Interviewer: The target is an antirestriction protein from an unclassified Cellvibrio, possibly a single domain of it: MSTEVASTSSIVATVVPGHLRAATLPKKFPGIFLVFESLVYRYLEVFTDDYKGGYWEFVDLSNGGFYMSLNSNARFYLSIASNGFEGEMTADAASLVVNMFAIGQLANEHKTDYLIELYHLLREFVGEHPEANRILCAID

The starting design is a 78-residue minibinder: MLKKVKKKNRKEYKELVKEFKEWIKEIENFDPDDLEQSAKKERQYIDIMTRLIPLLGEEAFDELISEEYYPRRYGKKQ

Here is the predicted structure of the unmutated complex.
Amino acid sequence: MSTEVASTSSIVATVVPGHLRAATLPKKFPGIFLVFESLVYRYLEVFTDDYKGGYWEFVDLSNGGFYMSLNSNARFYLSIASNGFEGEMTADAASLVVNMFAIGQLANEHKTDYLIELYHLLREFVGEHPEANRILCAID
Amino acid sequence: MLKKVKKKNRKEYKELVKEFKEWIKEIENFDPDDLEQSAKKERQYIDIMTRLIPLLGEEAFDELISEEYYPRRYGKKQ
Repeated sequence: MSTEVASTSSIVATVVPGHLRAATLPKKFPGIFLVFESLVYRYLEVFTDDYKGGYWEFVDLSNGGFYMSLNSNARFYLSIASNGFEGEMTADAASLVVNMFAIGQLANEHKTDYLIELYHLLREFVGEHPEANRILCAID
Repeated sequence: MLKKVKKKNRKEYKELVKEFKEWIKEIENFDPDDLEQSAKKERQYIDIMTRLIPLLGEEAFDELISEEYYPRRYGKKQ
């Protein structure tokens, strides 16, 4: 899809540049950034046999959201026992699924307005994603 | 990497890199359910980062993390 059609998307995703990466997670998840990072990796390892590691980009969303995105051209087959979801998606879509699970878990455990808002801001972005239907089914 | 560090700071740099590598080892057994440990390790990371970046620069520090931290966390294919 061309940049001309980008007018149908209101939320802009910007990759955090390398010189800002070291401080990004501590700033987004103060006190719990190691927990957040570990949950993202663990959910992906649990949901698929296709994850073999890789480089994760940090993505700022113009609405104030945030997520970690696995930089890969591979497609991932996810199997999620808790809701019965099975399906194939891009690495970015799979990343959004596991970030939603990780942030959702932290928001449920900590019940802070901030984490609850991060969850909703990321869900708004998911709703504009080309694979929105697949992602939304996976996180139900 | 050492060549990017001024000679007068190289001893401090080496000590900080050793401290960072020990921090990485300590989090290998990290329990993500232990929130007190998480907060303590986060403070240690920030302390190390704020002392290393002035000596090395932010981009070189990100390279150091990529070489020392990410391979252990991301699970290599083997």

Where do they meet?

Designer: The binder's first helix and following loop cover target Leu34, Val35 and Ser38. Its second helix lies across target Ala22, Pro26 and the loop around Gly31, and its third reaches Arg21, Glu37 and Tyr41. Every structure and binding effect here comes from computation, and none is measured.

Interviewer: Each round mutates the incumbent, the best design so far. What does E42Q+E58D do?

Designer: It ranks about the same, so the starting design stays. In the second helix, Glu42 hydrogen-bonds to the target backbone at Gly31 and Ile32, and Gln42 extends that bonding to Phe33 and Leu34. In the third, Asp58 sits closer to target His19 than Glu58 does. Binder Ile27 loses Leu34, however, so gains and losses may cancel.

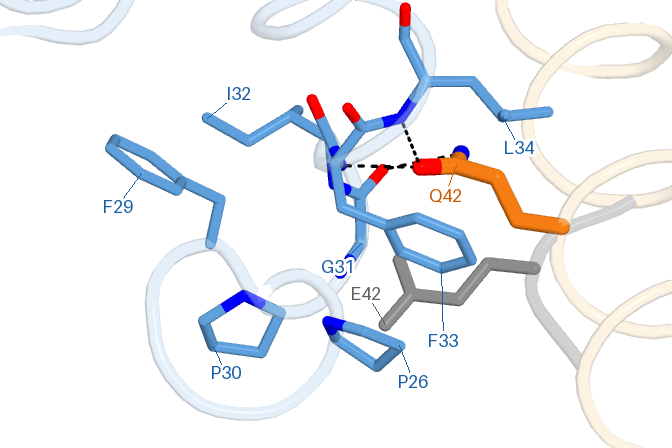
E42Q beside target Gly31 to Leu34, with the old side chain gray, the new one orange and target residues blue. These views use one predicted model apiece and draw its polar contacts as dashes; the text follows the consensus of the predictions, so the two can differ.

Interviewer: And E59S?

Designer: The ranking holds level, and the mutation is dropped. Glutamate and serine alike only graze target His19 from the third helix, so there is probably little at stake.

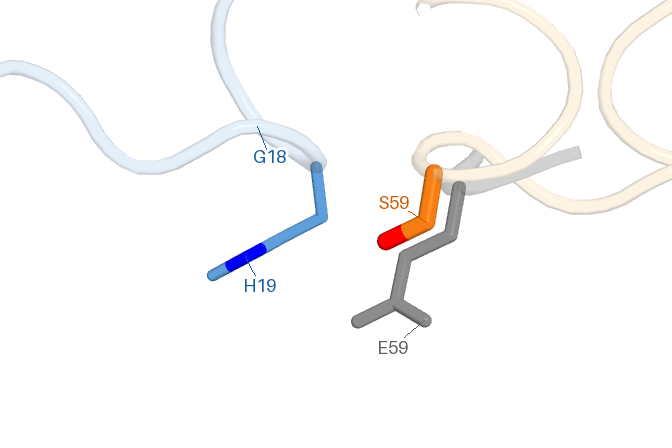
E59S near target Gly18 and His19.

Interviewer: What about K41I+E58L?

Designer: Predicted affinity falls sharply. In the incumbent, Lys41 rests against target Leu34 and Glu58 skims His19. The mutant has no reliable placement on the target, so contacts cannot explain the loss. Both mutations trade a charge for a hydrophobic group, and either could be responsible.

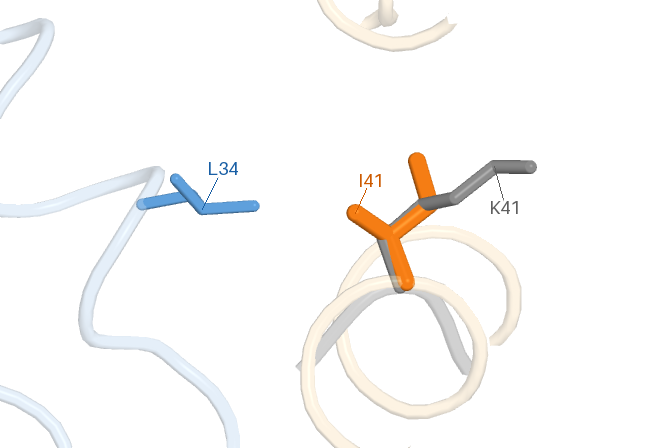
K41I with target Leu34.

Interviewer: How does E42K+Y70M fare?

Designer: It ranks far worse, with an uncertain binding position. Lysine cannot accept hydrogen bonds from backbone amides as Glu42 can, and methionine lacks the hydroxyl with which Tyr70, in the third helix, bonds to target Arg21. Both are plausible costs, but they cannot be separated.

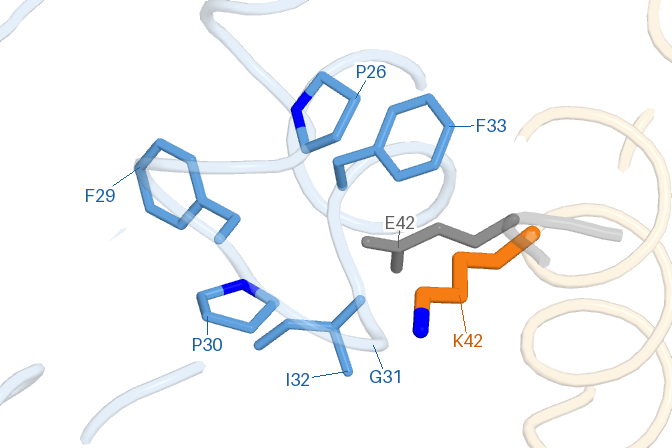
E42K by target Pro30, Gly31, Ile32 and Phe33.

Interviewer: Next, S38H+Y45F?

Designer: This pair ranks worse. Each mutation removes a hydroxyl from the second helix: binder Ser38 bonds to the target backbone at Gly31, and Tyr45 to that at Ala22. Those bonds may help position the helix, though the mutant's pose is too doubtful to show it.

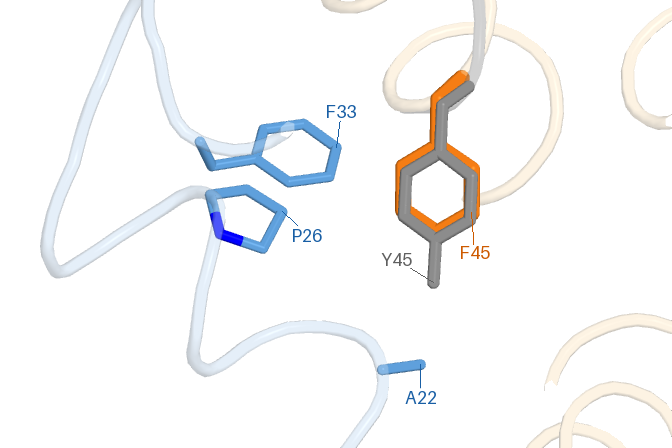
Y45F among target Ala22, Pro26 and Phe33.

Interviewer: What happens with M49Y+K77R?

Designer: Predicted affinity rises substantially, making this the incumbent. Tyr49 covers target Ala22 and Ala23 as the methionine did, and a broad ring may suit such small side chains. In the binder's tail, Lys77 hardly reached target Lys52, whereas Arg77 lies against Tyr55, albeit near the like charge of Arg21. Binder Arg73 and Tyr74 also gain hydrogen bonds to target Tyr41 and Glu37, respectively. Neither mutation can claim the gain alone.

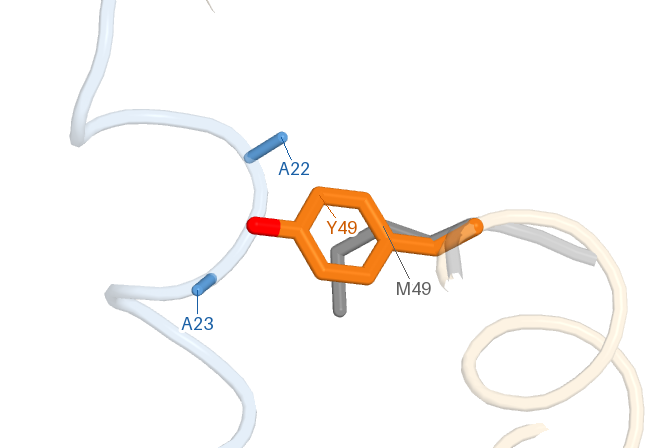
M49Y over target Ala22 and Ala23.

Interviewer: Then E58K+D62N?

Designer: That ranks far worse. Asp62, in the third helix, forms a salt bridge with target Arg21; neutral Asn62 bonds instead to the backbone of Gly18 and Ala22. Lys58 has less contact with target His19 than the glutamate, and the hydrogen bonds just gained disappear. Removing two negative charges near Arg21 may be too costly.

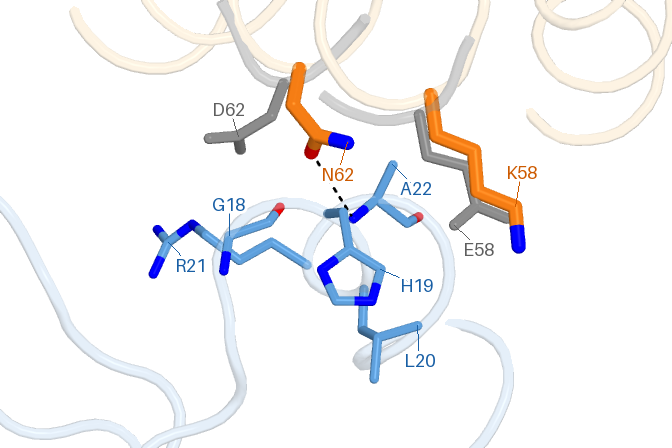
D62N and E58K along target Gly18 to Ala22.

Interviewer: Where does F30Y+K76R land?

Designer: Far lower in the ranking. In the binder's first loop, Tyr30 keeps the phenylalanine's contact with target Leu34 and adds hydrogen bonds to its backbone and to target Ser38. In the tail, Arg76 brushes target Glu45 where Lys76 brushed Gly54. Binder Arg73 and Tyr74 lose their bonds to Tyr41 and Glu37, but the contacts hardly explain so large a drop.

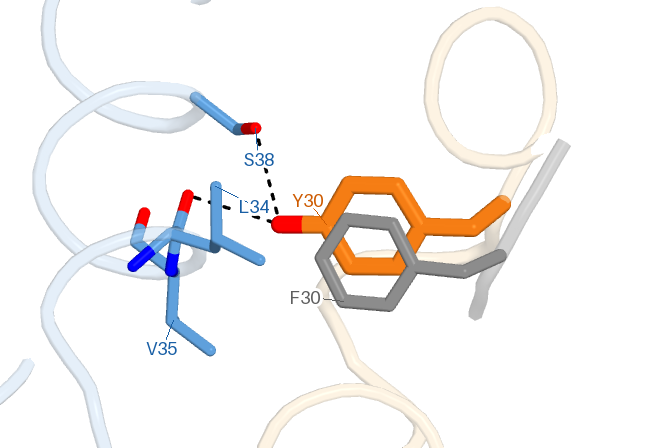
F30Y near target Leu34, Val35 and Ser38.

Interviewer: What of Y45T+Y74W?

Designer: Predicted affinity falls steeply. Thr45 still touches target Phe33 but loses the tyrosine's contact with Pro26 and its bond to the Ala22 backbone. At the end of the third helix, Trp74 lies against target Tyr41 and Trp56 and bonds to Tyr41, while giving up Tyr74's bonds to Glu37, Tyr51 and Gly54. Threonine may be too short, or tryptophan too bulky.

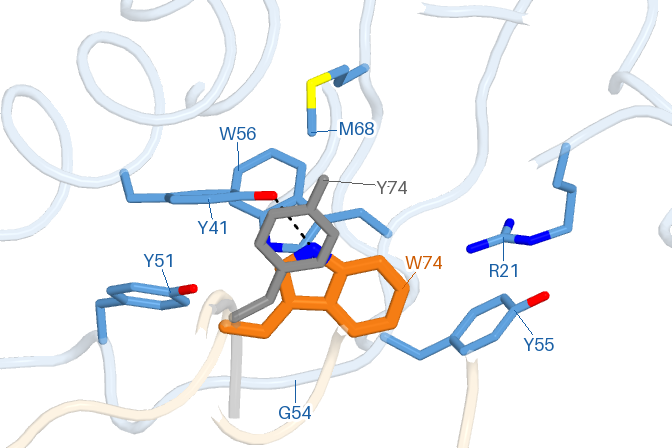
Y74W among target Tyr41, Gly54, Tyr55 and Trp56.

Interviewer: And L52M+K76P?

Designer: It ranks better and takes over as incumbent. Neither leucine nor methionine at 52, in the second helix, has a lasting target contact. Pro76 makes a backbone hydrogen bond with target Gly54, which the lysine only grazed, and binder Tyr70 regains its bond to Arg21. Proline may steady the tail, though Met52 could contribute indirectly.

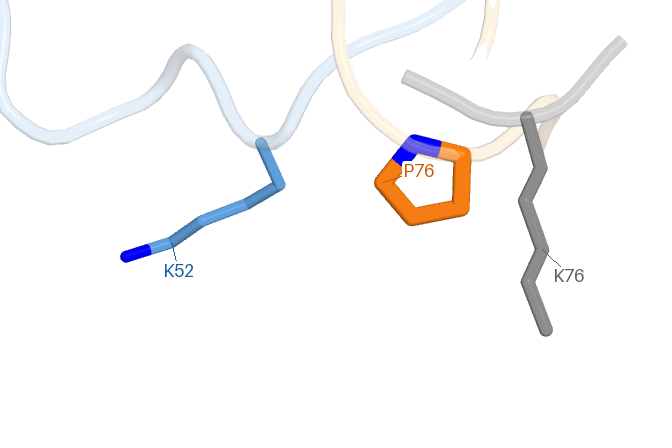
K76P near target Lys52.

Interviewer: How about Y74A alone?

Designer: Predicted affinity rises, and Ala74 is carried forward. The tyrosine bonded to target Glu37 and touched Tyr41, Trp56 and Met68. Alanine keeps just the Tyr41 contact and the backbone bond to Tyr51, and binder Tyr70 lets go of Arg21. Lost contacts do not explain a gain; perhaps the ring was crowding this spot. Here, at least, the credit belongs to one mutation.

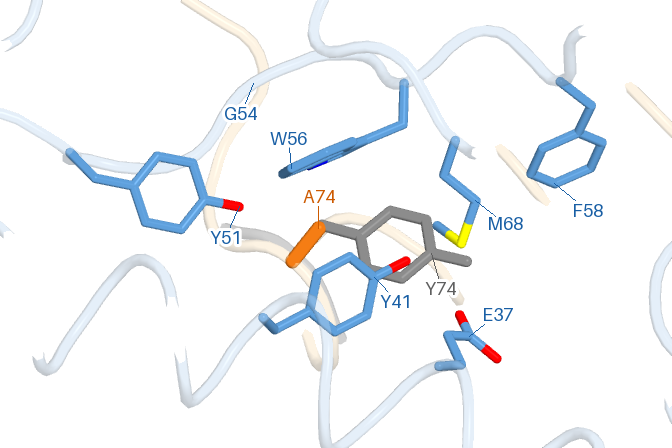
Y74A facing target Glu37, Tyr41, Tyr51 and Trp56.

Interviewer: What does R73V change?

Designer: The rank hardly moves, so Arg73 stays. From the third helix, arginine forms a salt bridge with target Glu37, bonds to Ser38 and the Leu34 backbone, and leans on Tyr41. Valine only skirts that surface. Possibly the polar bonds do little more than repay the cost of displacing water.

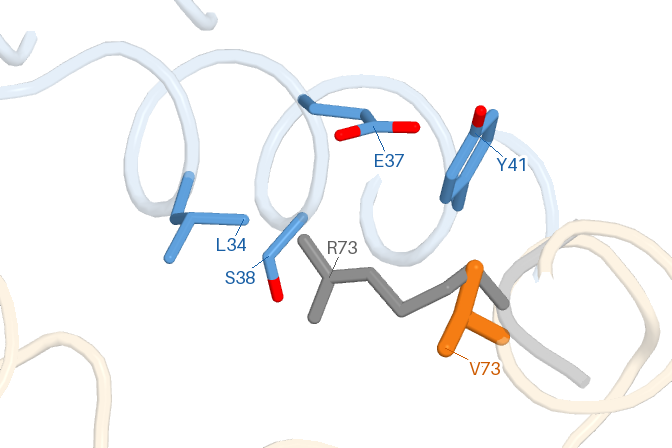
R73V opposite target Leu34, Glu37, Ser38 and Tyr41.

Interviewer: And E42Q+S66D?

Designer: The design ranks worse. Gln42 again extends its backbone bonding to target Leu34. In the third helix, Ser66 was just within reach of target Tyr55, while Asp66 forms a salt bridge with Arg21, and binder Asp62 loses its own. The bridge is merely relocated, and the neighboring acids may compete, though Gln42 could share the blame.

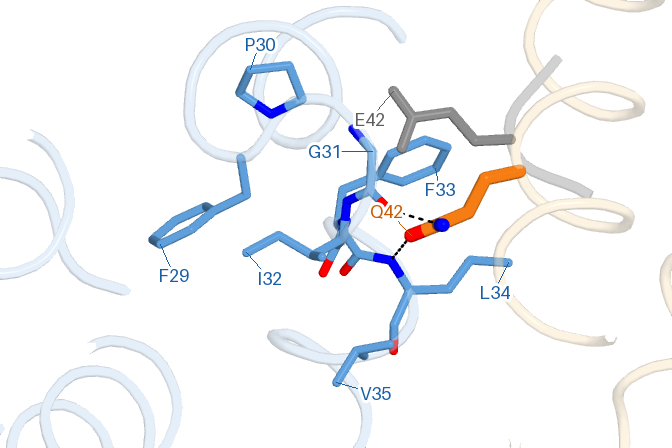
E42Q against target Gly31 to Leu34.

Interviewer: What comes of P54A+D62N?

Designer: A large fall in predicted affinity. Position 54, in the second helix, makes no steady contact with the target as either residue, though losing proline could alter the binder's shape. Asn62 swaps the salt bridge with target Arg21 for backbone bonds at His19 and Ala22. That is the visible change, but it is not isolated.

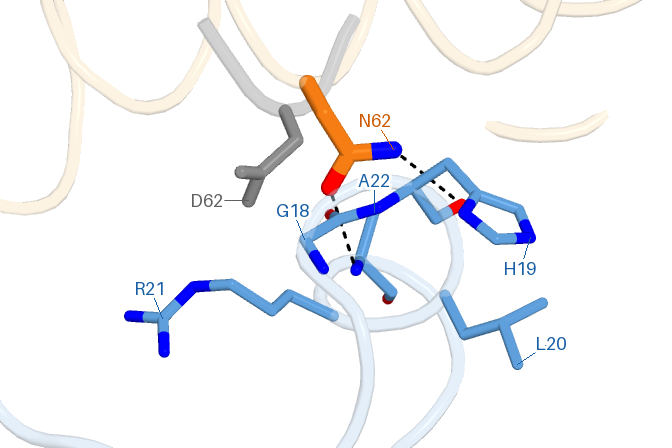
D62N beside target His19, Arg21 and Ala22.

Interviewer: How does R73I compare?

Designer: It ranks level with the incumbent and is not kept. Isoleucine retains contact with target Tyr41 but none of arginine's polar bonds. Together with the valine result, this suggests those bonds are dispensable.

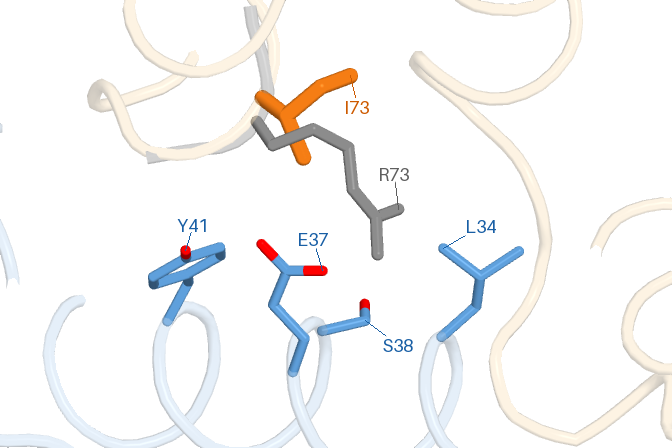
R73I near target Glu37, Ser38 and Tyr41.

Interviewer: Then I27V+I65M?

Designer: This ranks better and becomes the incumbent. Val27, in the first helix, still touches target Leu34, while Met65, in the third, has less contact with Ala22 than isoleucine had. The binder's first loop shifts: Phe30 leaves target Val35 and gains a backbone bond to Ser38, and Pro32 settles against Val35 and Leu39. A better-seated loop may be the reason, whichever mutation causes it.

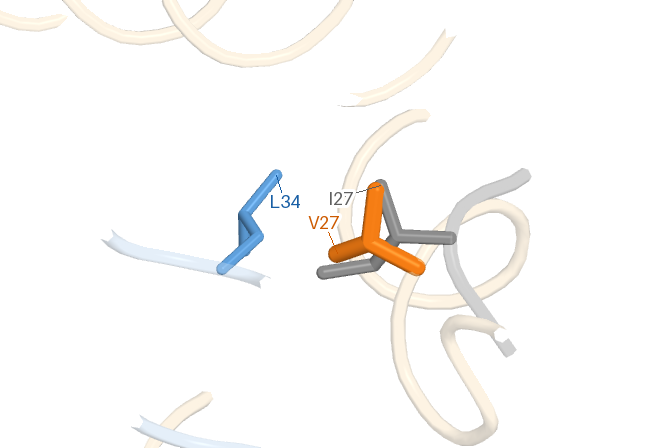
I27V next to target Leu34.

Interviewer: What about E58D+D62N?

Designer: Predicted affinity is essentially unchanged, and the incumbent stands. Asp58 draws back from target His19. Asn62 loses the salt bridge but bonds to the backbone at His19, Arg21 and Ala22, and binder Met65 closes on Ala22. So the bridge is not indispensable, and the earlier drops with D62N may depend on the accompanying mutations or the surrounding design.

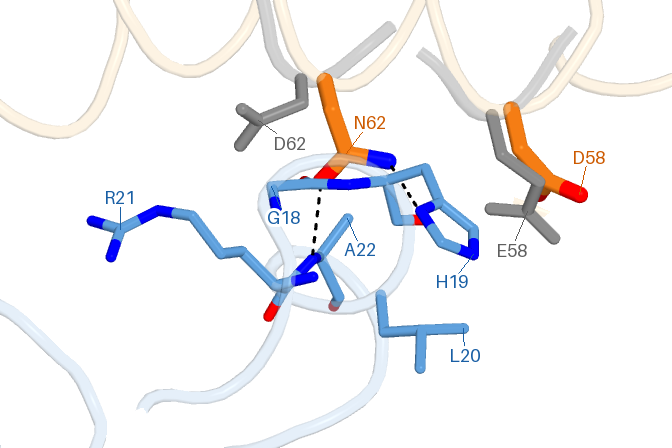
D62N and E58D by target His19, Arg21 and Ala22.

Interviewer: And L35F+S38D?

Designer: It ranks worse. Early in the second helix, Leu35 rests on target His110, which Phe35 scarcely reaches. Asp38 touches target Val35 but loses serine's bond to the Gly31 backbone, and the binder's first loop gives up some of its recent gains. Both replacements may fit poorly, with aspartate putting a charge beside a hydrophobic residue.

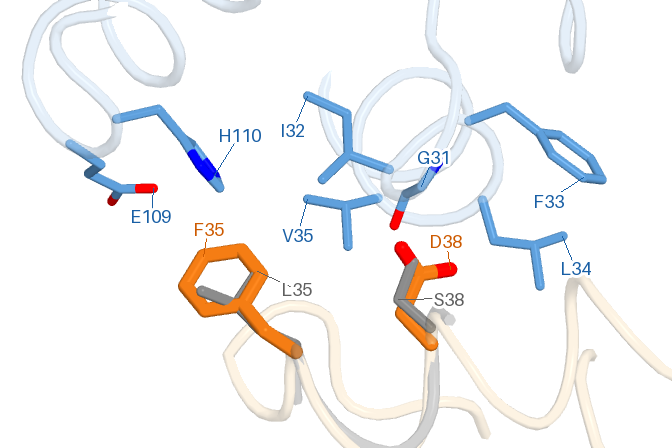
S38D and L35F near target Gly31, Val35, Glu109 and His110.

Interviewer: What does E42Q+D62N give?

Designer: Predicted affinity falls. Gln42 adds a backbone bond at target Leu34, and Asn62 again trades the Arg21 salt bridge for backbone bonds. Meanwhile binder Ser38 loses its bond to Gly31, and Phe30 its bond to target Ser38. Each mutation was tolerated alongside E58D, so the cost may lie in removing both charges or in these indirect losses.

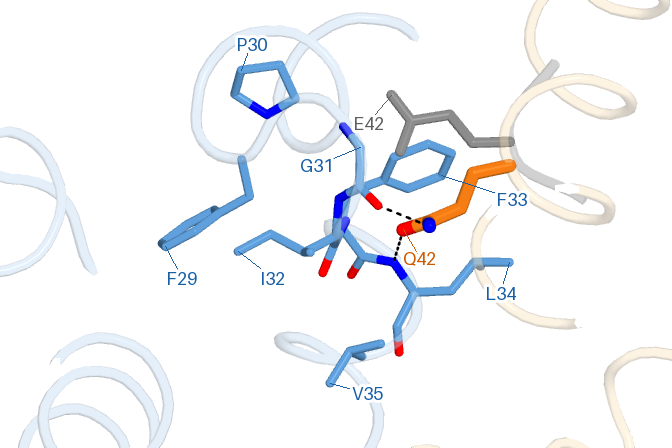
E42Q alongside target Gly31, Ile32, Phe33 and Leu34.

Interviewer: Which design is best overall?

Designer: The one carrying I27V+M49Y+L52M+I65M+Y74A+K76P+K77R. It ranks far better than the start, and its interface is predicted with confidence: MLKKVKKKNRKEYKELVKEFKEWIKEVENFDPDDLEQSAKKERQYIDIYTRMIPLLGEEAFDELMSEEYYPRRAGPRQ

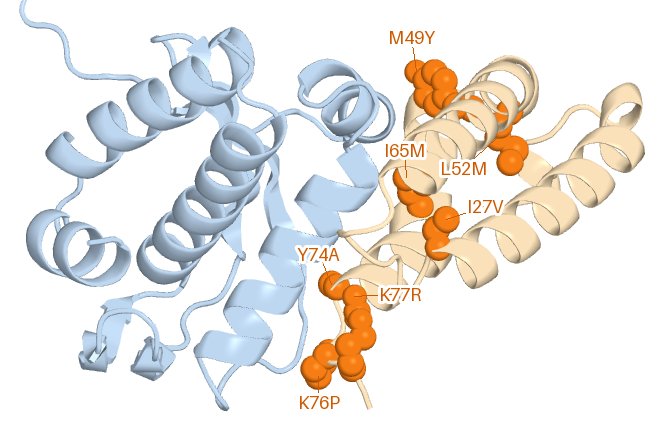
The final complex, with the target pale blue, the binder pale orange and side chains that differ from the start as orange spheres.

Interviewer: So what does this target want from a binder?

Designer: The predictions favor hydrophobic cover for target Leu34 from binder Trp23, Val27 and Phe30, with Pro32 against Val35 and Leu39, and Leu35 on His110. Around target Ala22, Pro26 and Phe33, they favor aromatic and aliphatic side chains: Tyr45, Ile46, Tyr49 and Phe61.

The preferred polar anchors are binder Ser38 and Glu42 on the backbone around target Gly31, Tyr45's hydroxyl on the Ala22 backbone, Asp62 at Arg21 and Tyr69 at Glu37. Their individual worth is uncertain, since they were changed only in pairs or not at all. Near target Tyr41, binder position 74 does better with alanine than tyrosine, while 73 accepts arginine, valine or isoleucine. The favored tail has Pro76 against target Lys52, and Arg77, which ends up paired with target Glu45.

The predictions argue against a large ring at binder position 74 and, less directly, against positive charge at 42 or 58, larger residues at 38 and removing the hydroxyl at 45. Extra hydrogen bonds alone are a poor guide here: several designs add them and rank no better.